# Mutating a nanobody against L-carnitine dehydrogenase

The target is L-carnitine dehydrogenase from Hyphomicrobiales: MLDGIDFEPVFFAPFVSSVMTVEPNWGDHHGQLNAAYYGLLFDRAVDEAVFLVGLGPHRVESRSASFVTIEAHQRFLRELRVGQEVRVTLRLVNYDDKRMHLFQELHHAREGWIAATCEQIAQHVEAGTRRVAPFPDEVLERLALMKAAHGALPIPEGLGRPVNMPIRLS

The starting nanobody, numbered sequentially along its chain: QVQLVESGGGLVQAGDSLRLSCAASGRTFSDLRMGWFRQAPGKERERVASIYIDGGYTDYADSVKGRFTISRDNAKRTLYLQMNTLKPEDTAVYYCAAQDKSGKGYWGQGTQVTVSS

The two are predicted to dock like this:
Amino acid sequence: MLDGIDFEPVFFAPFVSSVMTVEPNWGDHHGQLNAAYYGLLFDRAVDEAVFLVGLGPHRVESRSASFVTIEAHQRFLRELRVGQEVRVTLRLVNYDDKRMHLFQELHHAREGWIAATCEQIAQHVEAGTRRVAPFPDEVLERLALMKAAHGALPIPEGLGRPVNMPIRLS
Amino acid sequence: QVQLVESGGGLVQAGDSLRLSCAASGRTFSDLRMGWFRQAPGKERERVASIYIDGGYTDYADSVKGRFTISRDNAKRTLYLQMNTLKPEDTAVYYCAAQDKSGKGYWGQGTQVTVSS
Repeated sequence: MLDGIDFEPVFFAPFVSSVMTVEPNWGDHHGQLNAAYYGLLFDRAVDEAVFLVGLGPHRVESRSASFVTIEAHQRFLRELRVGQEVRVTLRLVNYDDKRMHLFQELHHAREGWIAATCEQIAQHVEAGTRRVAPFPDEVLERLALMKAAHGALPIPEGLGRPVNMPIRLS
Repeated sequence: QVQLVESGGGLVQAGDSLRLSCAASGRTFSDLRMGWFRQAPGKERERVASIYIDGGYTDYADSVKGRFTISRDNAKRTLYLQMNTLKPEDTAVYYCAAQDKSGKGYWGQGTQVTVSS
């Protein structure tokens, strides 16, 4: 049984994180959010979202499931500044027996514009051994429900977009 | 810890409007993300609309976009679904759902909406 989840689950689409504030120590000396701290915001949202399926790096000892990010692609679309409030939307694009494909958008909390996106592959590892392993069955059941809920969403702009600068031929 | 009770369902004709309500009882209405789901006979339960706790994020299924409006009144602890231009395809049991900040989910018992042609 997943700790803290002993009830009929609800998966809203997309997942929406708690509101976060860009902290003063995350800014450069011009007050702009440092690129490294975009990753922190996305990581906090992933932790909130995967808690619903029974995953988490800082859960009670009865949870043995964890994950690592093995690939991530971020796009920086509009600058954030210290003091701004943000929220992250997250969708489960797909999953298999040991991996999740996630797409996240970092939004200005009040104005709604997207500051950045993060597309990633996260892979299950057993907490004690840190070996890659299939998700526990109860996690897979929750992933199936989350995927079904999120699958009805329109395909997000930028999903699967490679880093690319086209060569211009004159 | 949270109880949800839907009301406002009924039998209507195509083109009519209905407004569904979901009364929430419990300690922390303002901490809840809420939404509406529906289930037609023989079909899977499907998402209709959702609204975040501050009203700053809403989403709708494509099949209802432009016709249905979700809203919430935190002072009255009530979630609403305004359904305009109803179609026979909208016939279903409509469920109110909520999720608190700890991730715990709650479901109402549902209210029947029947749209005759």

Plausible as they may be, the structures and binding effects described here are all computed, not measured.

1. We begin with G56K and K104R. The nanobody's Gly56, in CDR2, has no lasting contact with the target, while Lys104, in CDR3, rests against target Phe7. The mutant outperforms the starting nanobody in silico and becomes the working design. Arg104 stays on Phe7, Lys56 grazes target Arg87, and the neighbouring Tyr57 now leans on that arginine too. The added packing may help, but we cannot credit either mutation separately.

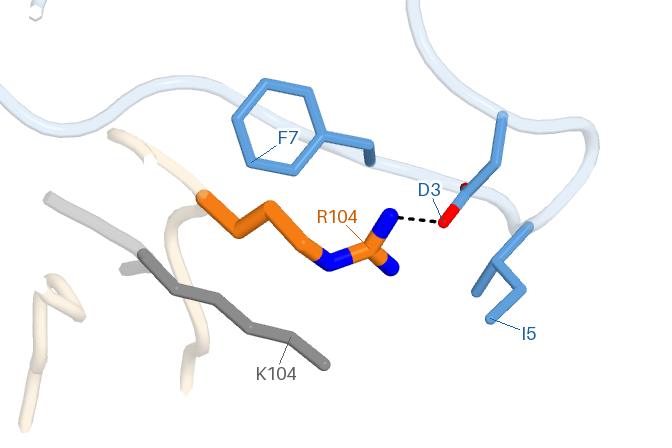
K104R near target Asp3, Ile5 and Phe7, with the old side chain gray, the new one orange and the target's residues blue. Throughout, dashed lines are the polar contacts of just the one model drawn; the text counts only contacts that most of the models share.

2. Next come R33K and Y106R. Arg33, in CDR1, lies against target Phe12, hydrogen-bonds to the Val16 backbone and forms a salt bridge with Glu48. Tyr106, in CDR3, just brushes target Val10. The pair is predicted to impair binding, so we drop it. Lys33 keeps the Phe12 and Val16 contacts but loses the salt bridge, perhaps because lysine has less reach. Arg106 settles on target Phe7, and framework Trp107 loses its hydrogen bond to the target's Glu8 backbone. Either loss could matter.

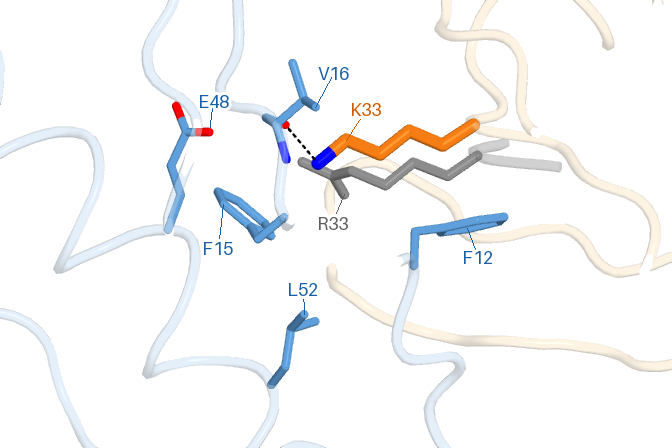
R33K among target Phe12, Phe15, Val16, Glu48 and Leu52.

3. R33N changes the same arginine, together with D59Y in CDR2, where Asp59 lightly touches target Ala13, Pro14 and Leu153. This mutant underperforms badly in silico and is discarded. It cannot be placed reliably on the target. Asparagine lacks arginine's length and charge, and tyrosine is much bulkier than aspartate, so both mutations are suspects.

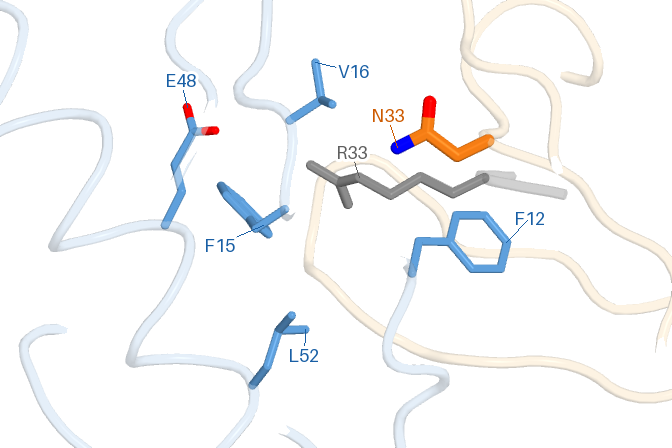
R33N with target Phe12, Phe15, Val16, Glu48 and Leu52.

4. With R104V we return to the CDR3 residue resting on target Phe7. The mutation is predicted to improve binding, and it joins Lys56 in the working design. Val104 makes no persistent target contact, while Arg33 gains packing against target Val16. Evidently the Phe7 contact is dispensable. A β-branched residue might steady the nanobody's loop, though the contacts do not establish that.

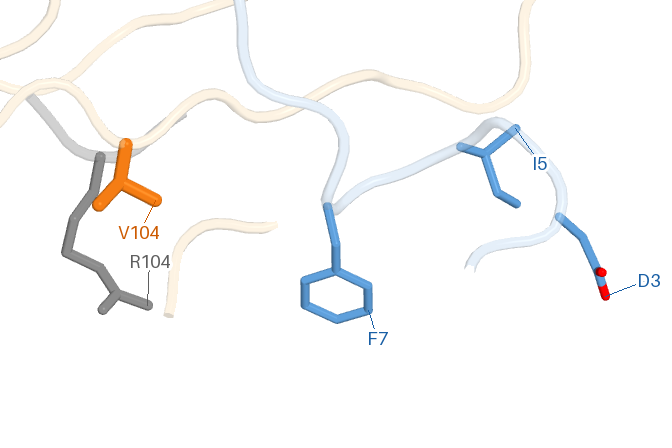
R104V beside target Asp3, Ile5 and Phe7.

5. Now consider S50Y and Y57R, both in CDR2. Ser50 sits against target Phe12, and Tyr57 lies across target Val16, Arg87 and Thr89. Together the mutations are predicted to be very harmful, and we keep neither. No dependable binding mode emerges. Tyrosine may be too large for the space beside Phe12, or Arg57 may be repelled by the target's Arg87.

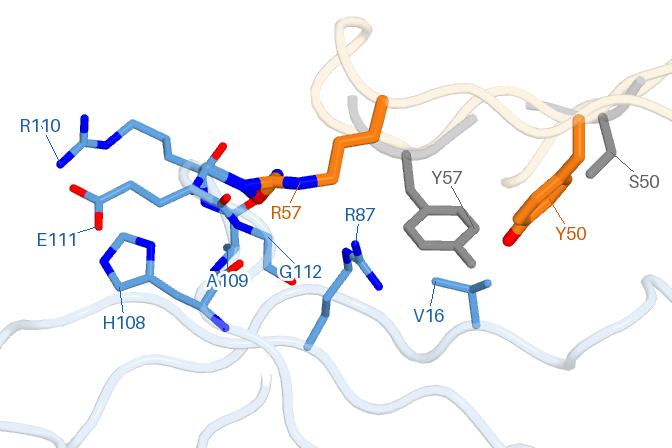
Y57R and S50Y, with target residues including Val16, Arg87 and Arg110.

6. This mutant combines Y52W with G105H. In CDR2, Tyr52 contacts target Val16 and hydrogen-bonds to the Ser18 backbone. In CDR3, Gly105 skims target Phe7, Glu8 and Val10. In silico, the mutant underperforms by a wide margin and is set aside. Its position on the target is uncertain. Tryptophan lacks tyrosine's hydroxyl, and histidine adds bulk where there was none, so either could disturb the fit.

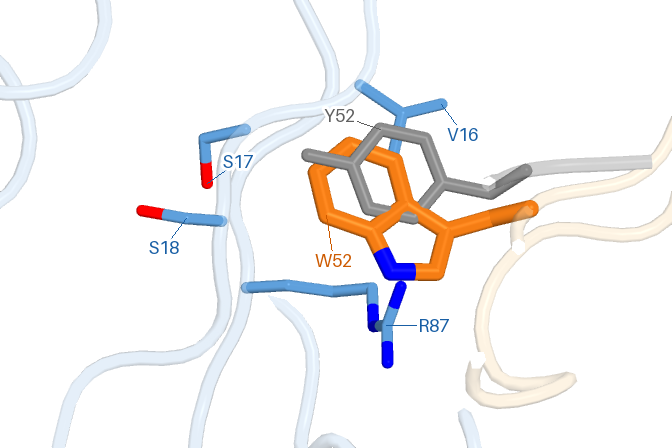
Y52W laid onto the earlier design's pose, near target Val16, Ser17, Ser18 and Arg87.

7. G35F puts an aromatic ring in CDR1, where Gly35 makes only glancing contact with target Phe12. It is predicted to impair binding severely, and the glycine stays. There is no trustworthy model of this complex. Most likely, glycine leaves room for Phe12, and the new ring fills that space.

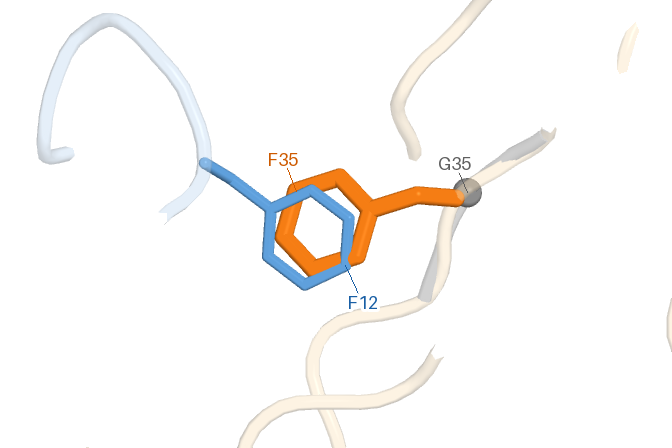
G35F laid onto the earlier design's pose, next to target Phe12.

8. We turn to I53R in CDR2, where Ile53 has no consistent contact with the target. This one is predicted to be helpful, so the working design now carries Arg53, Lys56 and Val104. The arginine just reaches Glu48 on a target helix. Nanobody Tyr52 gains packing against target Ser17 and Ser18, and nanobody Ser102 gains a backbone hydrogen bond to target Arg59. Charge attraction may draw the surfaces together, although Arg53 forms no salt bridge.

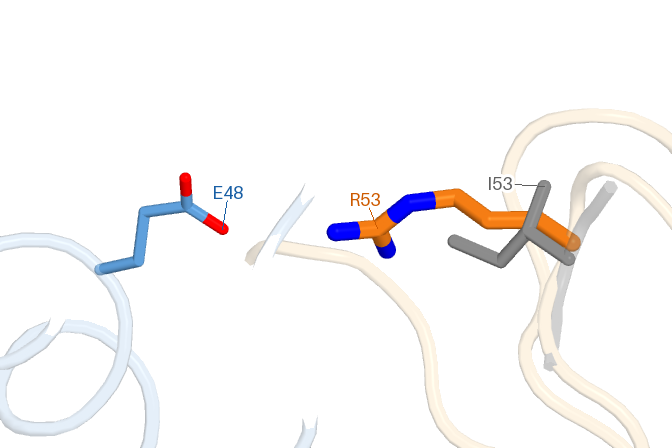
I53R and target Glu48.

9. S102R alters the CDR3 serine whose backbone bonds to target Arg59. The mutation is predicted to be harmless but no real gain, and we retain serine. Arg102 loses the hydrogen bond and only brushes target Phe51, Leu52 and Arg59, which suggests that the bond contributes little.

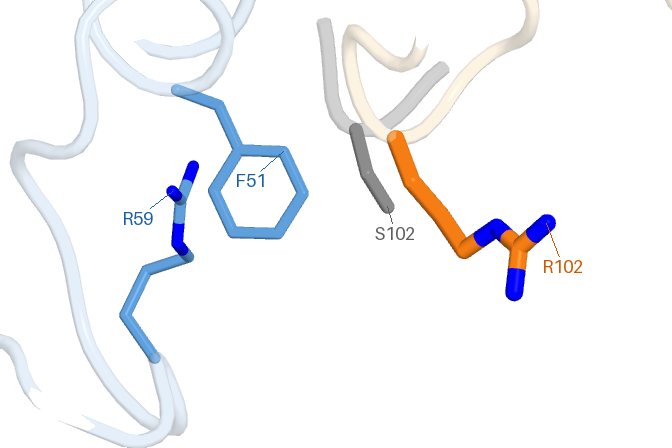
S102R near target Phe51 and Arg59.

10. D59S removes a negative charge from CDR2, where Asp59 now grazes only target Ala13. The mutant underperforms in silico, so aspartate remains. Ser59 makes a hydrogen bond to the Ala13 backbone, and nanobody Tyr57 picks up target Pro14. However, Tyr52 loses its packing on target Ser18, and the Ser102 bond to target Arg59 disappears. A local gain may come at the cost of the wider fit.

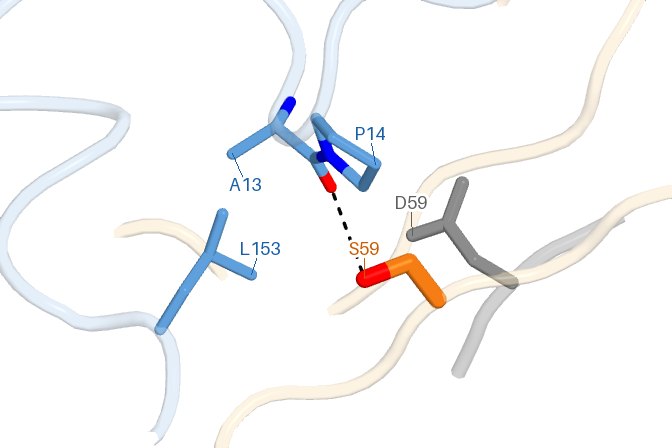
D59S with target Ala13, Pro14 and Leu153.

11. With S102D we place an acid at the CDR3 position bonded to target Arg59. Predicted binding is essentially unchanged, and so the working design stands. Despite the opposite charges, Asp102 forms no salt bridge with that arginine. It loses the backbone bond and merely skims target Phe51 and Leu52.

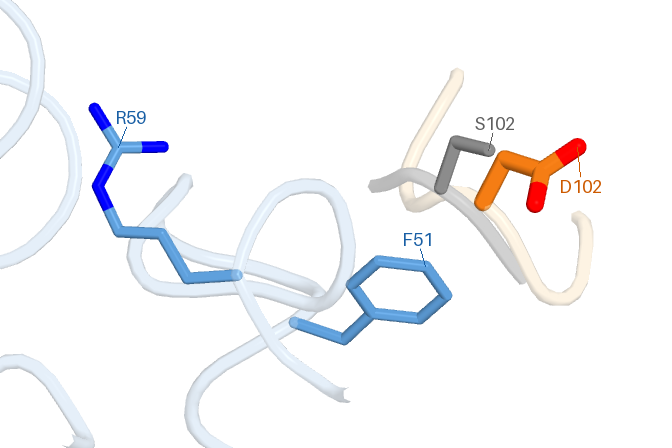
S102D beside target Phe51 and Arg59.

12. S102A strips the hydroxyl from that serine, which holds target Arg59 through its backbone. In silico the mutant performs about as well as the working design, and we do not adopt it. Ala102 lacks the bond and lightly touches target Phe51 and Leu52. Neither hydroxyl nor bond seems necessary.

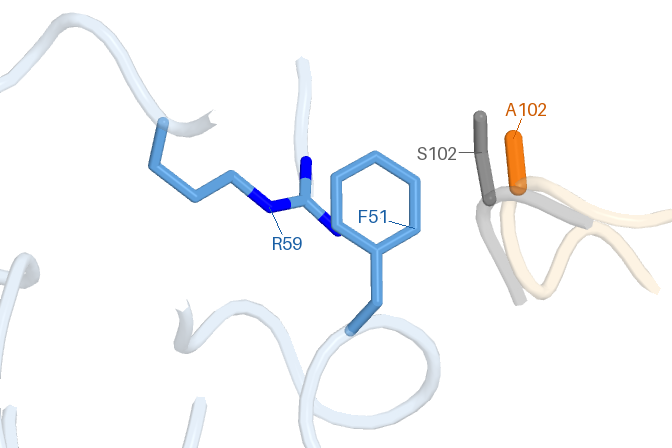
S102A with target Phe51 and Arg59.

13. S102N offers an amide in place of the serine bonded to target Arg59. The predicted effect is neutral, leaving Ser102 in place. Asn102 also gives up the bond and grazes target Phe51 and Leu52. With basic, acidic, small and polar replacements all faring alike, this position probably bears little load.

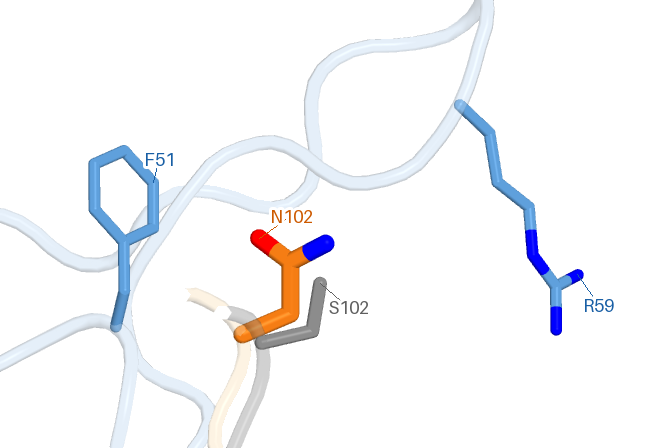
S102N near target Phe51 and Arg59.

14. R33A shortens the CDR1 arginine, which in the current working design lies against target Phe12 and Val16 and hydrogen-bonds to the Pro14 backbone. The mutation is predicted to be very harmful and is rejected. Ala33 keeps only Phe12. Nanobody Tyr52 gains a bond to the target's Ser17 backbone but loses its Ser18 packing, and Ser102 lets go of target Arg59. Arginine's length and hydrogen-bonding tip appear to anchor this target loop, consistent with the earlier lysine and asparagine mutants.

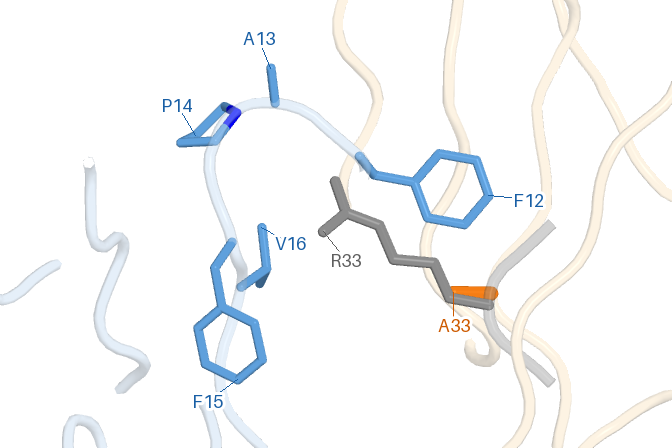
R33A against the target stretch from Phe12 to Val16.

15. D59F swaps the CDR2 aspartate that brushes target Ala13 for a hydrophobic ring. The mutant strongly underperforms in silico, and we leave it behind. Phe59 still only brushes Ala13. Nanobody Tyr52 gains a bond to the target's Ser17 backbone and Val104 meets target Phe7, while Ser102 loses target Arg59. These contacts do not explain so large a drop. Every replacement tried here removes the negative charge, so that charge may matter.

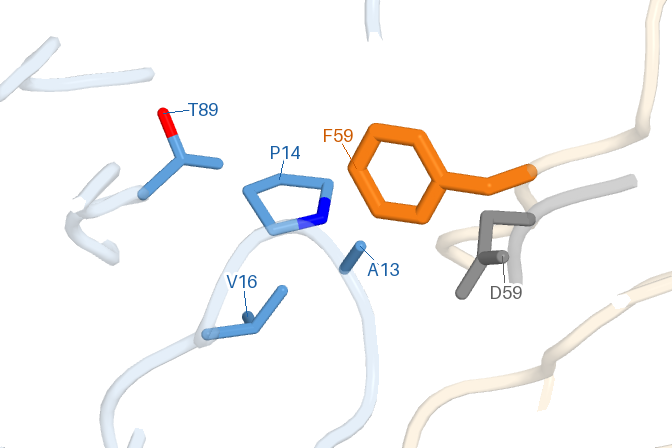
D59F near target Ala13, Pro14, Val16 and Thr89.

16. Here we pair Y57F with K101Y. Tyr57, in CDR2, covers target Val16, Arg87 and Thr89, while Lys101, in CDR3, lightly touches target Phe51 and Leu52. The combination is predicted to impair binding greatly and is not kept. The mutant finds no well-defined position on the target. The missing hydroxyl at 57 could be responsible, as could the new ring or lost charge at 101.

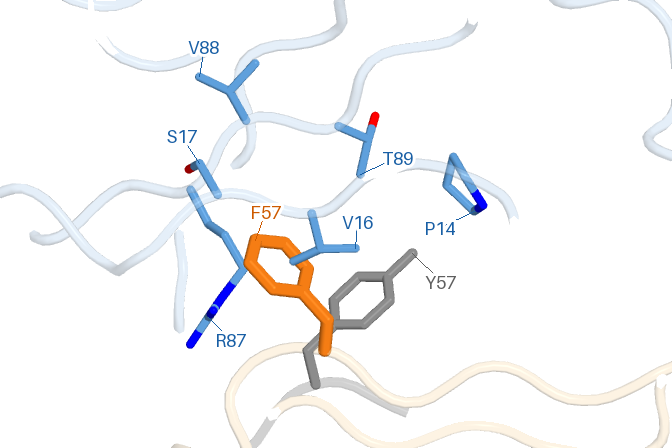
Y57F laid onto the earlier design's pose, with target residues including Val16, Arg87 and Thr89.

The best design is therefore mutant 8, which differs from the start by I53R, G56K and K104V. It far outperforms the starting nanobody in silico, and its interface is predicted with confidence.

Its sequence is: QVQLVESGGGLVQAGDSLRLSCAASGRTFSDLRMGWFRQAPGKERERVASIYRDGKYTDYADSVKGRFTISRDNAKRTLYLQMNTLKPEDTAVYYCAAQDKSGVGYWGQGTQVTVSS

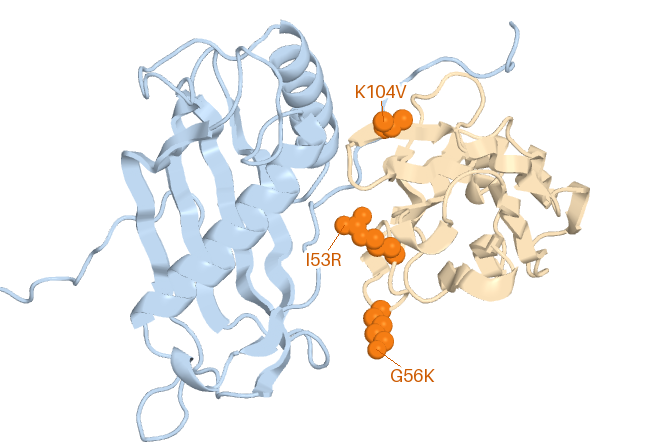
The final complex, with the target pale blue, the nanobody pale orange and the side chains that differ from the start as orange spheres.

So what does this target want? The predictions favor a nanobody that cradles the target loop from Glu8 to Ser18. Target Val10 and Phe12 take nonpolar packing from the nanobody's Phe37, Ala97, Gln99 and Trp107, with the small Gly35 and Ser50 apparently leaving room for Phe12. Arg33 is the best-supported anchor, combining long-chain packing with a backbone hydrogen bond. Tyr52 and Tyr57 spread their rings over target Val16 and out to Ser18, Arg87 and Thr89, though neither was mutated alone. Nanobody Arg45 and Asp54 form salt bridges with target Glu8 and Arg87, respectively, and were never varied.

Around this core, the predictions favor arginine at nanobody position 53, near target Glu48, valine over arginine at 104, and aspartate at 59, while 102 tolerates varied chemistry. They argue against shortening Arg33, putting bulk at 35 or replacing Asp59, even when the replacement brings a new hydrogen bond.